Engineer: Before any replacements, which part of the target does the binder cover? The target is a histidine phosphatase family protein from Actinomycetes, and this sequence may be only one of its domains.

Target sequence: MPDVIRLVTHAELEEATTNDRQLSVSARLEAVLADGRSVVLLDDRGWSQSGPPGIRRYVTAEQIEATARTVVGPDEPFGGRTWEQMEDDHWGHLAGLLRHRGVDVTGGQLARLPHDVVLGERLRAWLA

Starting binder, 87 residues: MSYNLRLRLQLPDGRAFEAPVEEILTNPETRERARARLREVEAAGGVRIVSQIQSGPRRRIKDPEELAALFAEMDRELAEILAFLRE

Predicted starting complex, target first:
């Protein structure tokens, strides 16, 4: 199996929970291999935002990109765990998924890869 | 409980403060930065935005009743953190 060379998160508008005061976005994290193939690592992440009427005026592509990277990252600490423990568990688990598929990578290596965010068509249209 | 919640306090010119609500509740430096920004936002007519990160077993919600409950809870949590910051 080729090496993983970068991460890509695809962010897309969730129409059912987006309206004048509220924005909902799904996020799918993929590992991109050196041969151009992609492996889905997470497809159940996302976020919802609530604010004033006309929330769209206060949301930028840059904010969405930063939030998407946060959302596919480790959860906040709980139960006395440290941020380091949460990070290690998160990236270690994802690296394990790749190793199960024959891709040789550690959690630390995965966490340090370049990470691009791609905004989906509906989300780009919503921002325009 | 404020797990996976983030507060954003944004001025009309776009300058913003954003932090996890749990950090605002537990870290005095973050709390005072949030309080200072909230005063600026209220004086200048800025906005307050709350975000809930969906991870683990949470799914996209299609049921209208569940959607309404989600956003009602987010509105309640926003009101609670703003009250806390105002003292």
């Amino acid at each position: 199996m080729p090496d993983v060379i970068r991460l890509v998160t695809h962010a897309e508008l969730e129409e059912a929970t987006t309206n004048d005061r509220q924005l909902s976005v799904s996020a799918r994290l993929e590992a991109v291999l050196a041969d151009g193939r992609s492996v889905v690592l997470l497809d159940d992440r996302g976020w919802s935002q609530s604010g004033p009427p006309g929330i769209r005026r206060y949301v930028t592509a840059e904010q969405i990109e930063a939030t998407a990277r946060t959302v596919v990252g480790p959860d906040e600490p709980f139960g006395g765990r440290t941020w380091e423990q949460m990070e290690d568990d998160h990236w270690g688990h994802l690296a394990g998924l790749l190793r199960h598929r024959g891709v040789d990578v550690t959690g630390g290596q995965l966490a340090r890869l370049p990470h691009d965010v791609v905004l989906g068509e509906r989300l780009r249209a919503w921002l325009a | 409980m404020s797990y996976n919640l983030r507060l954003r306090l944004q001025l009309p010119d776009g300058r913003a403060f954003e932090a996890p609500v749990e950090e605002i509740l537990t870290n005095p430096e973050t709390r005072e930065r949030a309080r200072a920004r909230l005063r600026e936002v209220e004086a200048a007519g800025g906005v307050r935005i709350v975000s809930q990160i969906q991870s683990g077993p949470r799914r996209r919600i299609k049921d209208p009743e569940e959607l309404a409950a989600l956003f009602a809870e987010m509105d309640r949590e926003l009101a609670e953190i703003l009250a806390f910051l105002r003292e």

Analyst: The centre of the site is the exposed target strand R45–S50. The binder's third strand lies alongside it, with V50, Q52 and Q54 pairing backbone to backbone with the target's S50, S48 and G46. On one side are target helix residues Y58, Q63, T67, T70 and V71, met by the binder's first and third strands. On the other are T17, R21 and Q22, met by its third helix. A loop carrying the target's acidic D75 and E76, followed by F78, closes the edge. Every structure and every binding effect discussed here is a computer prediction; none has been measured.

Engineer: The first variant combines R37W and I53L. R37 is on the binder's second helix, away from the target. I53 is on the third strand, against the target's V71. What happens?

Analyst: This variant comes out ahead in the prediction and becomes the best design so far. L53 keeps V71 and also reaches the target's W47, while W37 still touches nothing on the target. The binder's F71 gives up its contact with T17. Added nonpolar contact with W47 may be what helps, though R37W came along and its share is unknown.

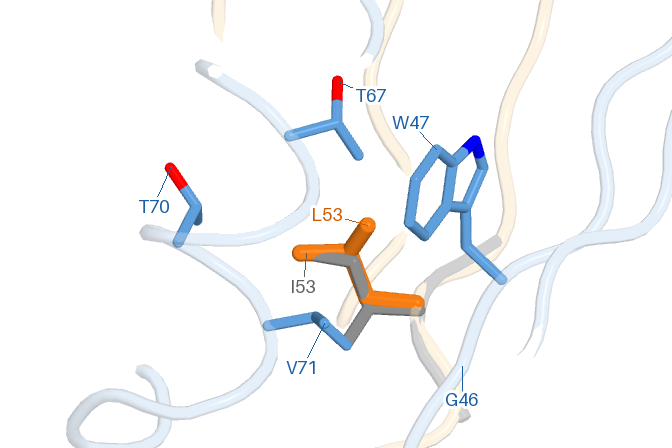
I53L in close-up with target residues G46, W47, T67, T70 and V71; the old side chain is gray, the new one orange and the target blue. Only one of the repeated predictions is pictured each time, with dashes for its possible hydrogen bonds; a bond that most other predictions lack is treated as absent in the text.

Engineer: Next come S51A and L67R. S51 sits on the third strand beside the target's Q49, and L67 on the third helix against T17.

Analyst: The pair is predicted to be harmless, with no clear gain, so the best design so far stands. A51 still meets Q49, and R67 still lies against T17. Elsewhere, S55 loses its hydrogen bond to the target's D75, while G56 pairs with D44 through its backbone. Arginine's long chain can probably cover T17 about as well as leucine did.

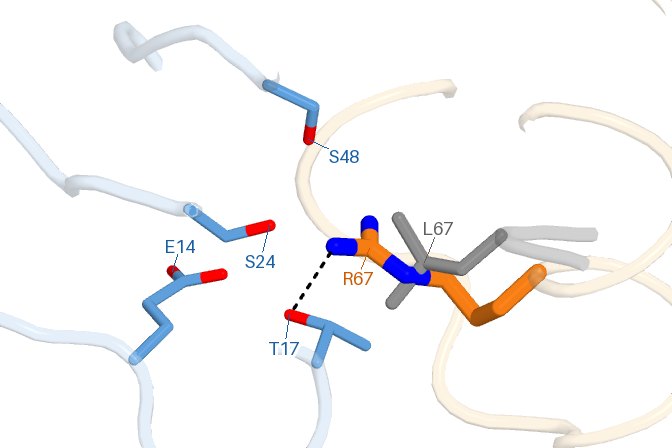
L67R in close-up, with target residues E14, T17, S24 and S48.

Engineer: Now Q10I, I49T and L53Q together. Q10, on the first strand, hydrogen-bonds to the backbone of the target's Y58. I49 rests on Y58 too, and L53 touches W47 and V71.

Analyst: That combination falls far behind in the prediction and is dropped. I10 only grazes Y58 and Q63, and Q53 keeps V71 but loses W47. T49 gains hydrogen bonds to Q49 and the backbone of S50, and the binder's R6 forms a salt bridge with E76, yet these don't compensate. A likely factor is polarity: isoleucine can't replace Q10's side-chain hydrogen bond, and glutamine is a poorer match for a nonpolar spot. The three can't be separated.

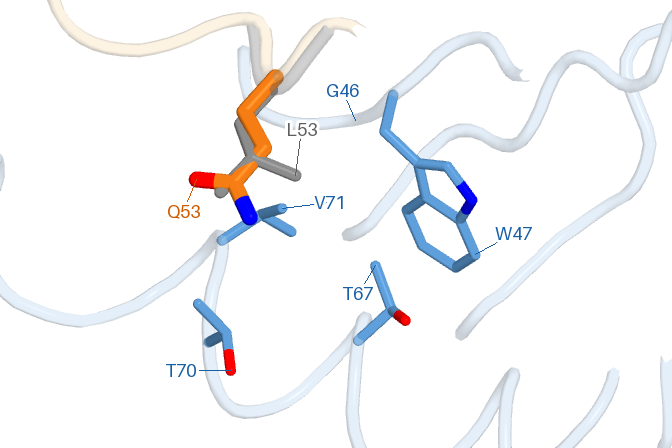
L53Q in close-up, with target residues G46, W47, T67, T70 and V71.

Engineer: What about R6L, L53H and F71V? R6 is on the first strand and makes no lasting contact. L53 touches W47 and V71, and the binder's F71, on the third helix, covers Q22 and S48.

Analyst: It comes out behind, so nothing carries forward. H53 meets T67 and V71 but not W47. The valine at binder position 71 merely brushes Q22 and S50, and L6 touches nothing. Less nonpolar surface against the target is a plausible cause, shared in unknown proportions.

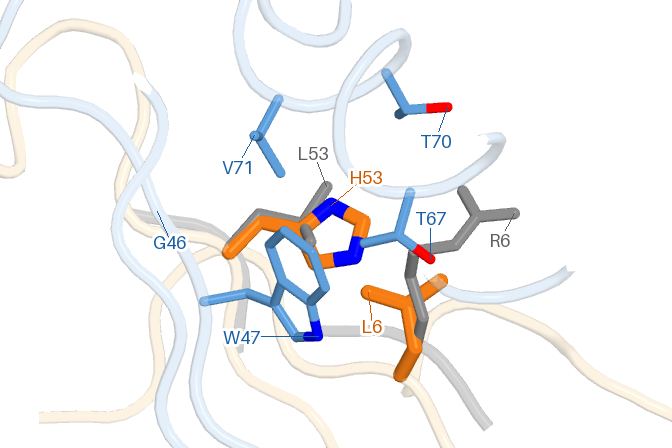
L53H and R6L in close-up, with target residues G46, W47, T67, T70 and V71.

Engineer: R8Y and D75E are next. R8, on the first strand, lies against Q63. The binder's D75, on the third helix, makes a salt bridge with the target's R21 and a hydrogen bond to S50.

Analyst: Together they are predicted to be strongly harmful, and the best design so far is unchanged. Yet Y8 still touches Q63, and E75 keeps both the salt bridge and the hydrogen bond. The listed contacts don't explain the drop. It does show that keeping a contact on paper is no guarantee.

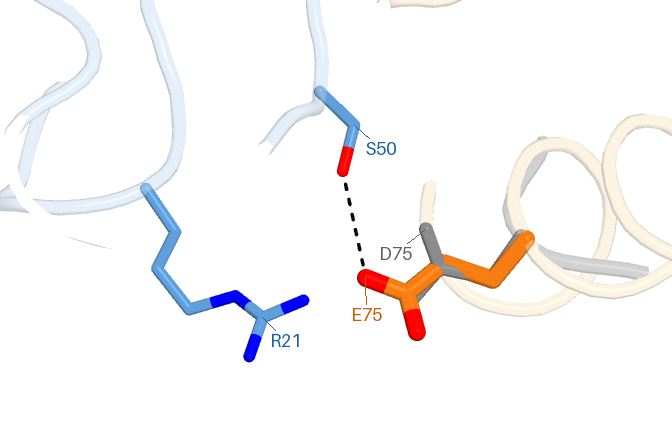
D75E in close-up, with target residues R21 and S50.

Engineer: Then L7V and S51T. L7 is on the first strand, clear of the target; S51 faces Q49.

Analyst: This one moves ahead in the prediction and becomes the best design so far. T51 now touches W47 as well as Q49 and hydrogen-bonds to Q49. At the far edge, Y3 reaches E76 and N4 hydrogen-bonds to the target's D75. Threonine keeps serine's hydroxyl and adds a methyl group, which probably suits a strand position beside W47. V7 has no contact of its own, but its contribution isn't isolated.

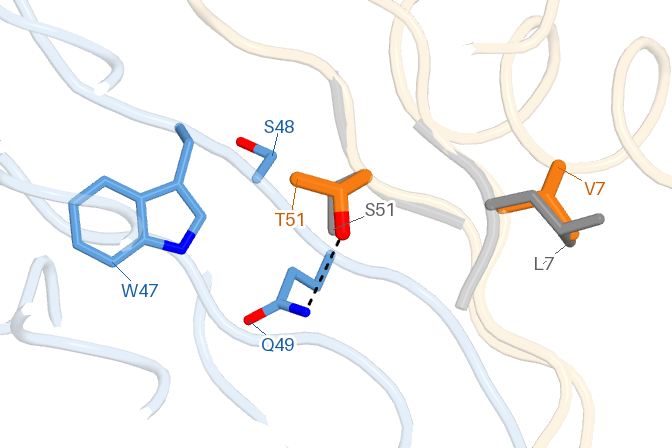
S51T and L7V in close-up, with target residues W47, S48 and Q49.

Engineer: S55P and L67G follow. S55, in the loop after the third strand, lies by the target's R45 and hydrogen-bonds to its D75. L67 touches T17.

Analyst: No real change is predicted, so neither is kept. P55 hydrogen-bonds to R45 through its backbone and rests against D75, and G67 leaves only a faint contact with T17. Y3 loses F78, but the binder's R58 pairs with D44 and lies against R45 and G46. Those new contacts may offset what glycine gives up.

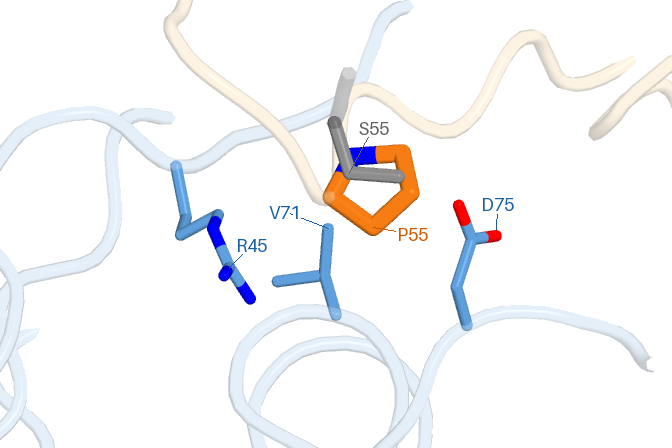
S55P in close-up, with target residues R45, V71 and D75.

Engineer: Now I49V with F71V. I49 rests on Y58, and the binder's F71 covers Q22, S48 and S50.

Analyst: The variant lands behind the best design so far and is set aside. V49 no longer reaches Y58 and only skims Q49 and S50, while V71 on the binder just grazes Q22. Y3, N4 and Q10 lose contacts too. Both new side chains are smaller, so thinner coverage is the likely reason, though neither is tested alone.

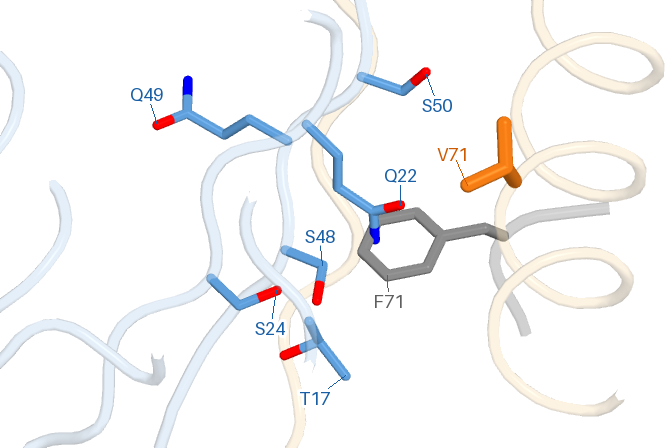
F71V in close-up, with target residues T17, Q22, S24, S48, Q49 and S50.

Engineer: Next, Q54E and D75N. Q54, on the third strand, pairs with G46 through its backbone and also touches it. The binder's D75 hydrogen-bonds to S50 in the best design so far.

Analyst: Predicted binding stays about level, and the pair is not adopted. E54 keeps the pairing, touches W47 and hydrogen-bonds to S48; N75 keeps S50. Y3 loses E76, while the binder's R59 gains a salt bridge with E14. Both new side chains can still hydrogen-bond, which may be why little changes.

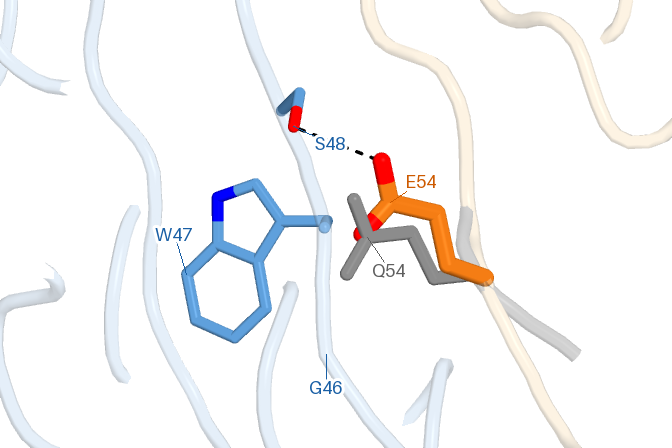
Q54E in close-up, with target residues G46, W47 and S48.

Engineer: Q52N and L53I look mild. Q52 pairs with S48 through its backbone, and L53 touches V71.

Analyst: The prediction puts them far behind, so L53 and Q52 stay. N52 keeps its pairing and I53 still touches V71. Y3 loses E76 and N4 loses its hydrogen bond to the target's D75, but that hardly accounts for so large a drop. The contacts leave it unexplained, and the two replacements can't be told apart.

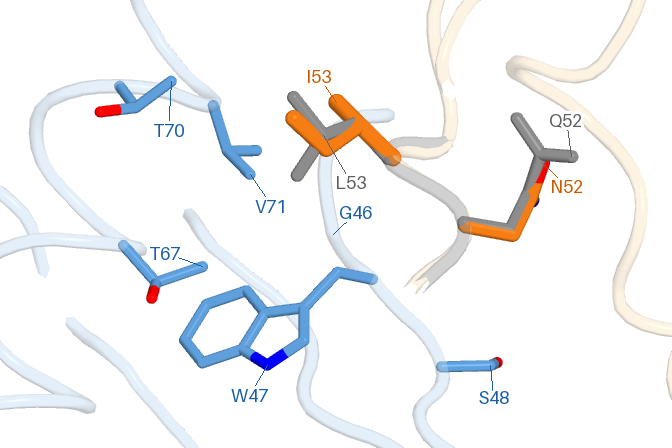
L53I and Q52N in close-up, with target residues G46, W47, S48, T67, T70 and V71.

Engineer: And L53M with R60N? R60, in the loop before the third helix, hydrogen-bonds to the backbone of D43 and touches D44.

Analyst: Predicted to be harmless, but no improvement, so the best design so far is retained. M53 reaches T67, T70 and V71. N60 touches nothing, though G56 now pairs with D44 through its backbone. Y3 loses E76 and F78. Methionine is also nonpolar, which probably helps it stand in for leucine.

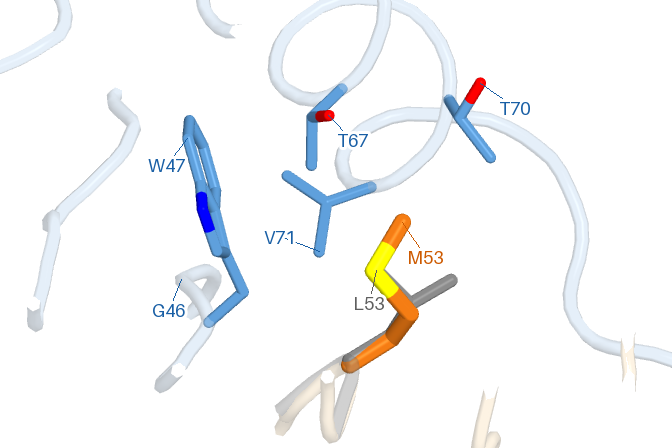
L53M in close-up, with target residues G46, W47, T67, T70 and V71.

Engineer: The next variant has I49S, P57L and L67K. I49 rests on Y58, P57 sits in the loop without touching the target, and L67 lies against T17.

Analyst: It is predicted to be helpful, and all three replacements enter the best design so far. S49 hydrogen-bonds to Q49. L57 touches F78, and its backbone hydrogen-bonds to the target's D75. K67 keeps T17 and adds a hydrogen bond to S48. Y3 also hydrogen-bonds to D75, though T51 loses its hydrogen bond to Q49. Leucine against aromatic F78 is a sensible nonpolar match, but the gain belongs to the set.

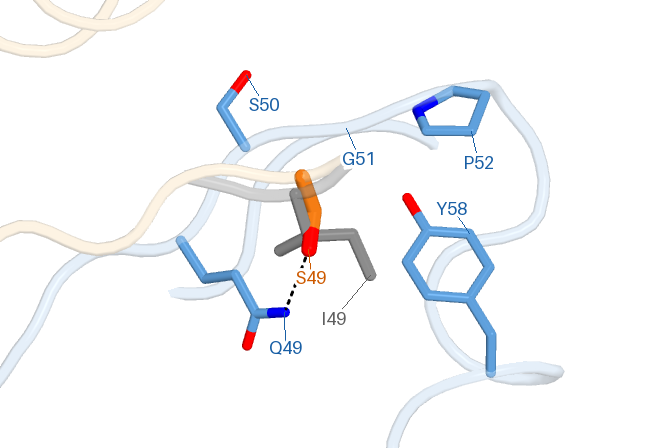
I49S in close-up, with target residues Q49, S50, G51, P52 and Y58.

Engineer: Now G56M and F71Y. G56, in the loop, grazes the target's R45 and D75, and the binder's F71 covers Q22, S48 and S50.

Analyst: The result is roughly even, so the best design so far doesn't change. M56 grazes the same residues. Y71 still covers Q22 and S48 and adds hydrogen bonds to S24 and the backbone of T17. Meanwhile Y3 and Q54 each lose a hydrogen bond. Tyrosine keeps the aromatic ring, which likely preserves most of the contact.

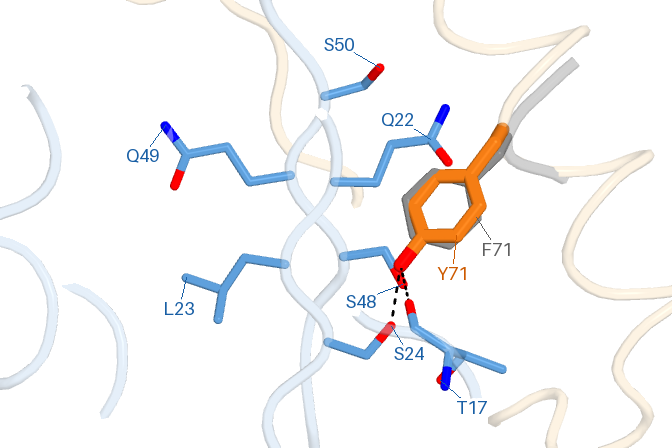
F71Y in close-up, with target residues T17, Q22, L23, S24, S48, Q49 and S50.

Engineer: Then Q54F, S55A and R59Y. Q54 pairs with G46, touches W47 and hydrogen-bonds to S48 and the backbone of W47. S55 touches V71 and hydrogen-bonds to R45 and the target's D75. R59, in the loop, forms a salt bridge with D44.

Analyst: The three are predicted to be harmless together, and none is taken up. F54 keeps the pairing and touches G46, W47 and S48. A55 keeps only R45. Y59 hydrogen-bonds to E14 and spreads over S26, D44, R45 and G46, but Y3 and L57 lose contacts at the target's D75. New aromatic contact may be making up for lost polar contact.

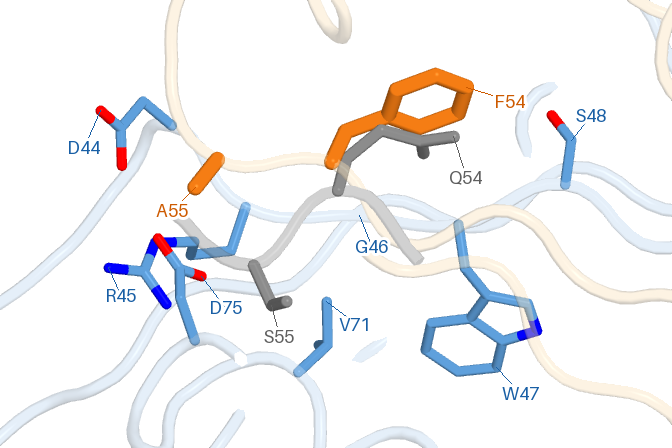
Q54F and S55A in close-up, with target residues D44, R45, G46, W47, S48, V71 and D75.

Engineer: S55R and L57E put opposite charges near the acidic loop. S55 has the contacts just described; L57 touches F78 and hydrogen-bonds to the target's D75 through its backbone.

Analyst: No meaningful difference appears in the prediction, and the best design so far holds. R55 forms salt bridges with the target's D75 and E76 and hydrogen-bonds to the backbone of T70 and P74. E57 only skims D75, and Y3 loses E76. Arginine suits this acidic loop, but a glutamate beside it is a like charge and may cancel the benefit.

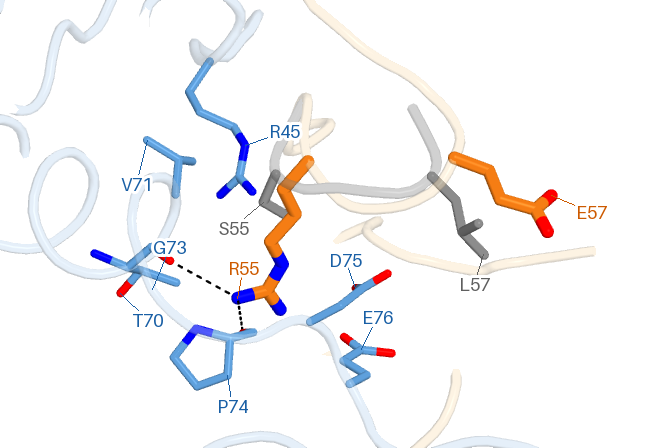
S55R and L57E in close-up, with target residues R45, T70, V71, G73, P74, D75 and E76.

Engineer: Next, V47D and R48L. V47 opens the third strand against P52 and Y58; R48 beside it grazes G51 and P52.

Analyst: This variant drops far behind, so both old residues stay. D47 still touches P52 and Y58 and even hydrogen-bonds to Y58, while L48 behaves much like R48. Y3 loses its contacts with the target's D75 and E76. A charged side chain against proline and an aromatic ring is a plausible cost, though R48L isn't ruled out.

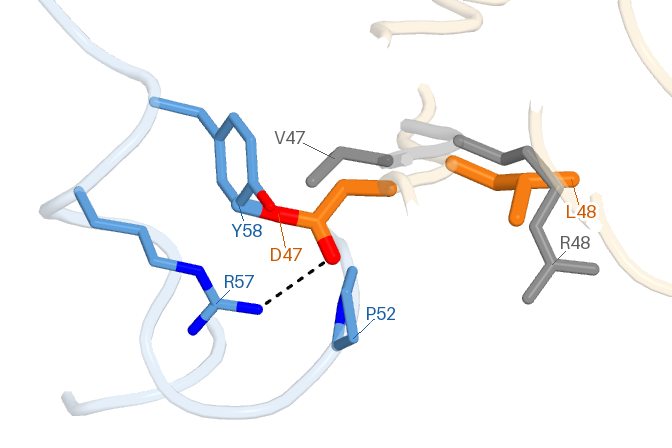
V47D and R48L in close-up, with target residues P52, R57 and Y58.

Engineer: What do Q54M and D75N do? Q54 has the pairing and hydrogen bonds already described, and the binder's D75 bridges to R21 and hydrogen-bonds to S50.

Analyst: They are predicted to be strongly harmful, and the best design so far remains. The binder settles differently on the target: M54 loses its pairing with G46 and lies by R45 and D75, while N75 loses R21 and bonds to Q22 and S48. Asparagine has no charge to offer R21. Still, D75N was harmless beside Q54E, so it may not be the whole story, and the contacts don't show what triggers the shift.

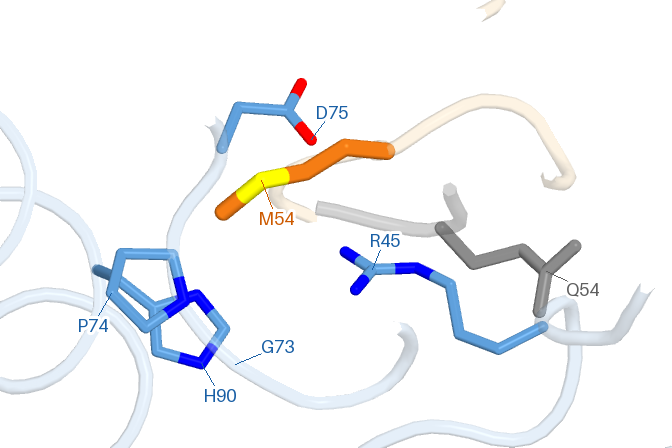
Q54M in close-up, the old binder laid onto the new pose, with target residues R45, G73, P74, D75 and H90.

Engineer: Now R8L and D75T. R8 lies against Q63, and the binder's D75 makes the same two contacts as before.

Analyst: Far behind again, and rejected. The prediction no longer places this variant reliably on the target, so its new contacts can't be read. Both replacements remove a charge, and threonine can't form a salt bridge with R21. That is a reasonable suspicion, not an isolated cause.

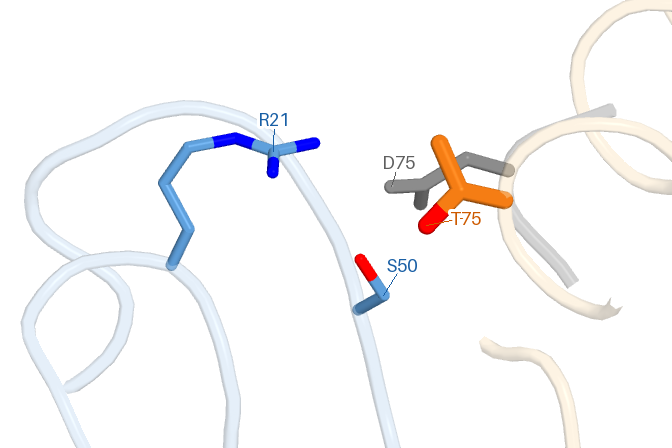
D75T in close-up, the variant laid onto the earlier design's pose, with target residues R21 and S50.

Engineer: And Q10N with S49T? Q10 hydrogen-bonds to the backbone of Y58, and S49 to the side chain of Q49.

Analyst: The prediction is strongly unfavorable, so neither is carried forward. N10 touches Y58 without the hydrogen bond, and T49 touches G51 instead of bonding to Q49. Y3 loses the acidic loop, and the binder's E22 comes near E76, a like charge. Asparagine is shorter than glutamine, which may be why the bond to Y58 is lost.

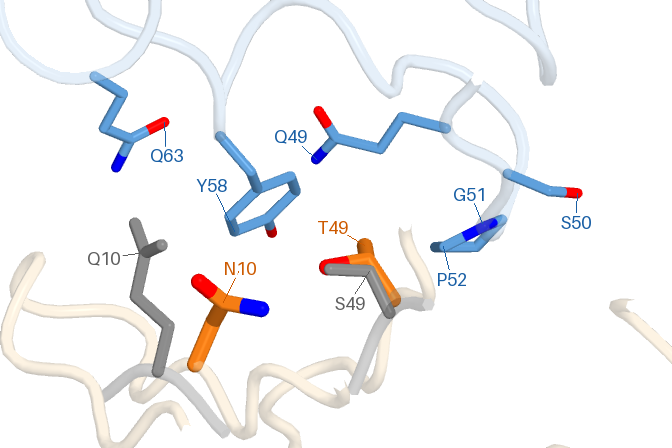
S49T and Q10N in close-up, with target residues Q49, S50, G51, P52, Y58 and Q63.

Engineer: Which design is the overall best?

Analyst: The one that took up I49S, P57L and L67K, on top of R37W, I53L, L7V and S51T. It is predicted to be far better than the start, though whether it really binds is unknown.

Final binder: MSYNLRVRLQLPDGRAFEAPVEEILTNPETRERARAWLREVEAAGGVRSVTQLQSGLRRRIKDPEEKAALFAEMDRELAEILAFLRE

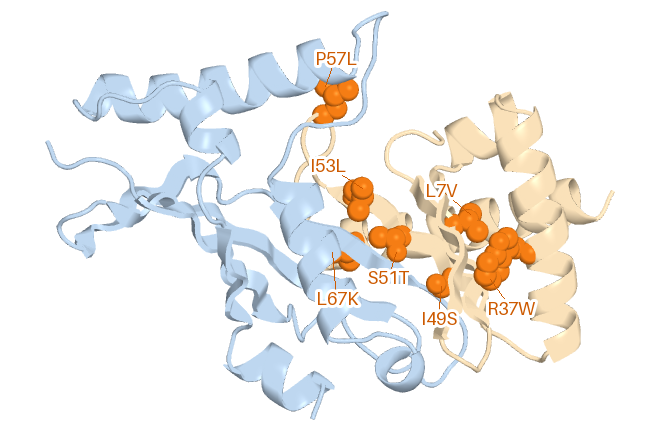
The whole final complex, target pale blue and binder pale orange, with the side chains that differ from the start as orange spheres.

Engineer: So what does this target want from a binder?

Analyst: First, a strand that pairs with the target's G46–S50, as the backbones of V50, Q52 and Q54 do. Along it, the predictions favor a nonpolar side chain at 47, against P52 and Y58, and leucine at 53, against V71. Methionine is tolerated at 53, while glutamine, histidine and isoleucine appear only in losing combinations. Threonine at 51 and serine at 49 belong to variants that gained; threonine at 49 fell far behind twice, each time with Q10 replaced as well. Keeping glutamine at 10, with its bond to the backbone of Y58, is therefore the safer choice.

On the third helix, position 71 favors an aromatic ring: tyrosine held level, while valine was in two setbacks. Aspartate at 75, facing R21, is best left alone. Asparagine was harmless once and part of a large loss once, and glutamate and threonine each fell far behind alongside a change at R8, so R8 deserves the same caution. Position 67 is forgiving, with lysine in the best design.

Near the target's D75 and E76, the predictions favor Y3 and N4 for polar contact and leucine at 57 for F78. Position 55 accepts proline, alanine or arginine without gain, and 54 accepts glutamate or phenylalanine, but methionine there came with a shifted pose. What to avoid is acid against P52 and Y58, shrinking the aromatic at 71, and trusting a retained contact as proof that a replacement is safe.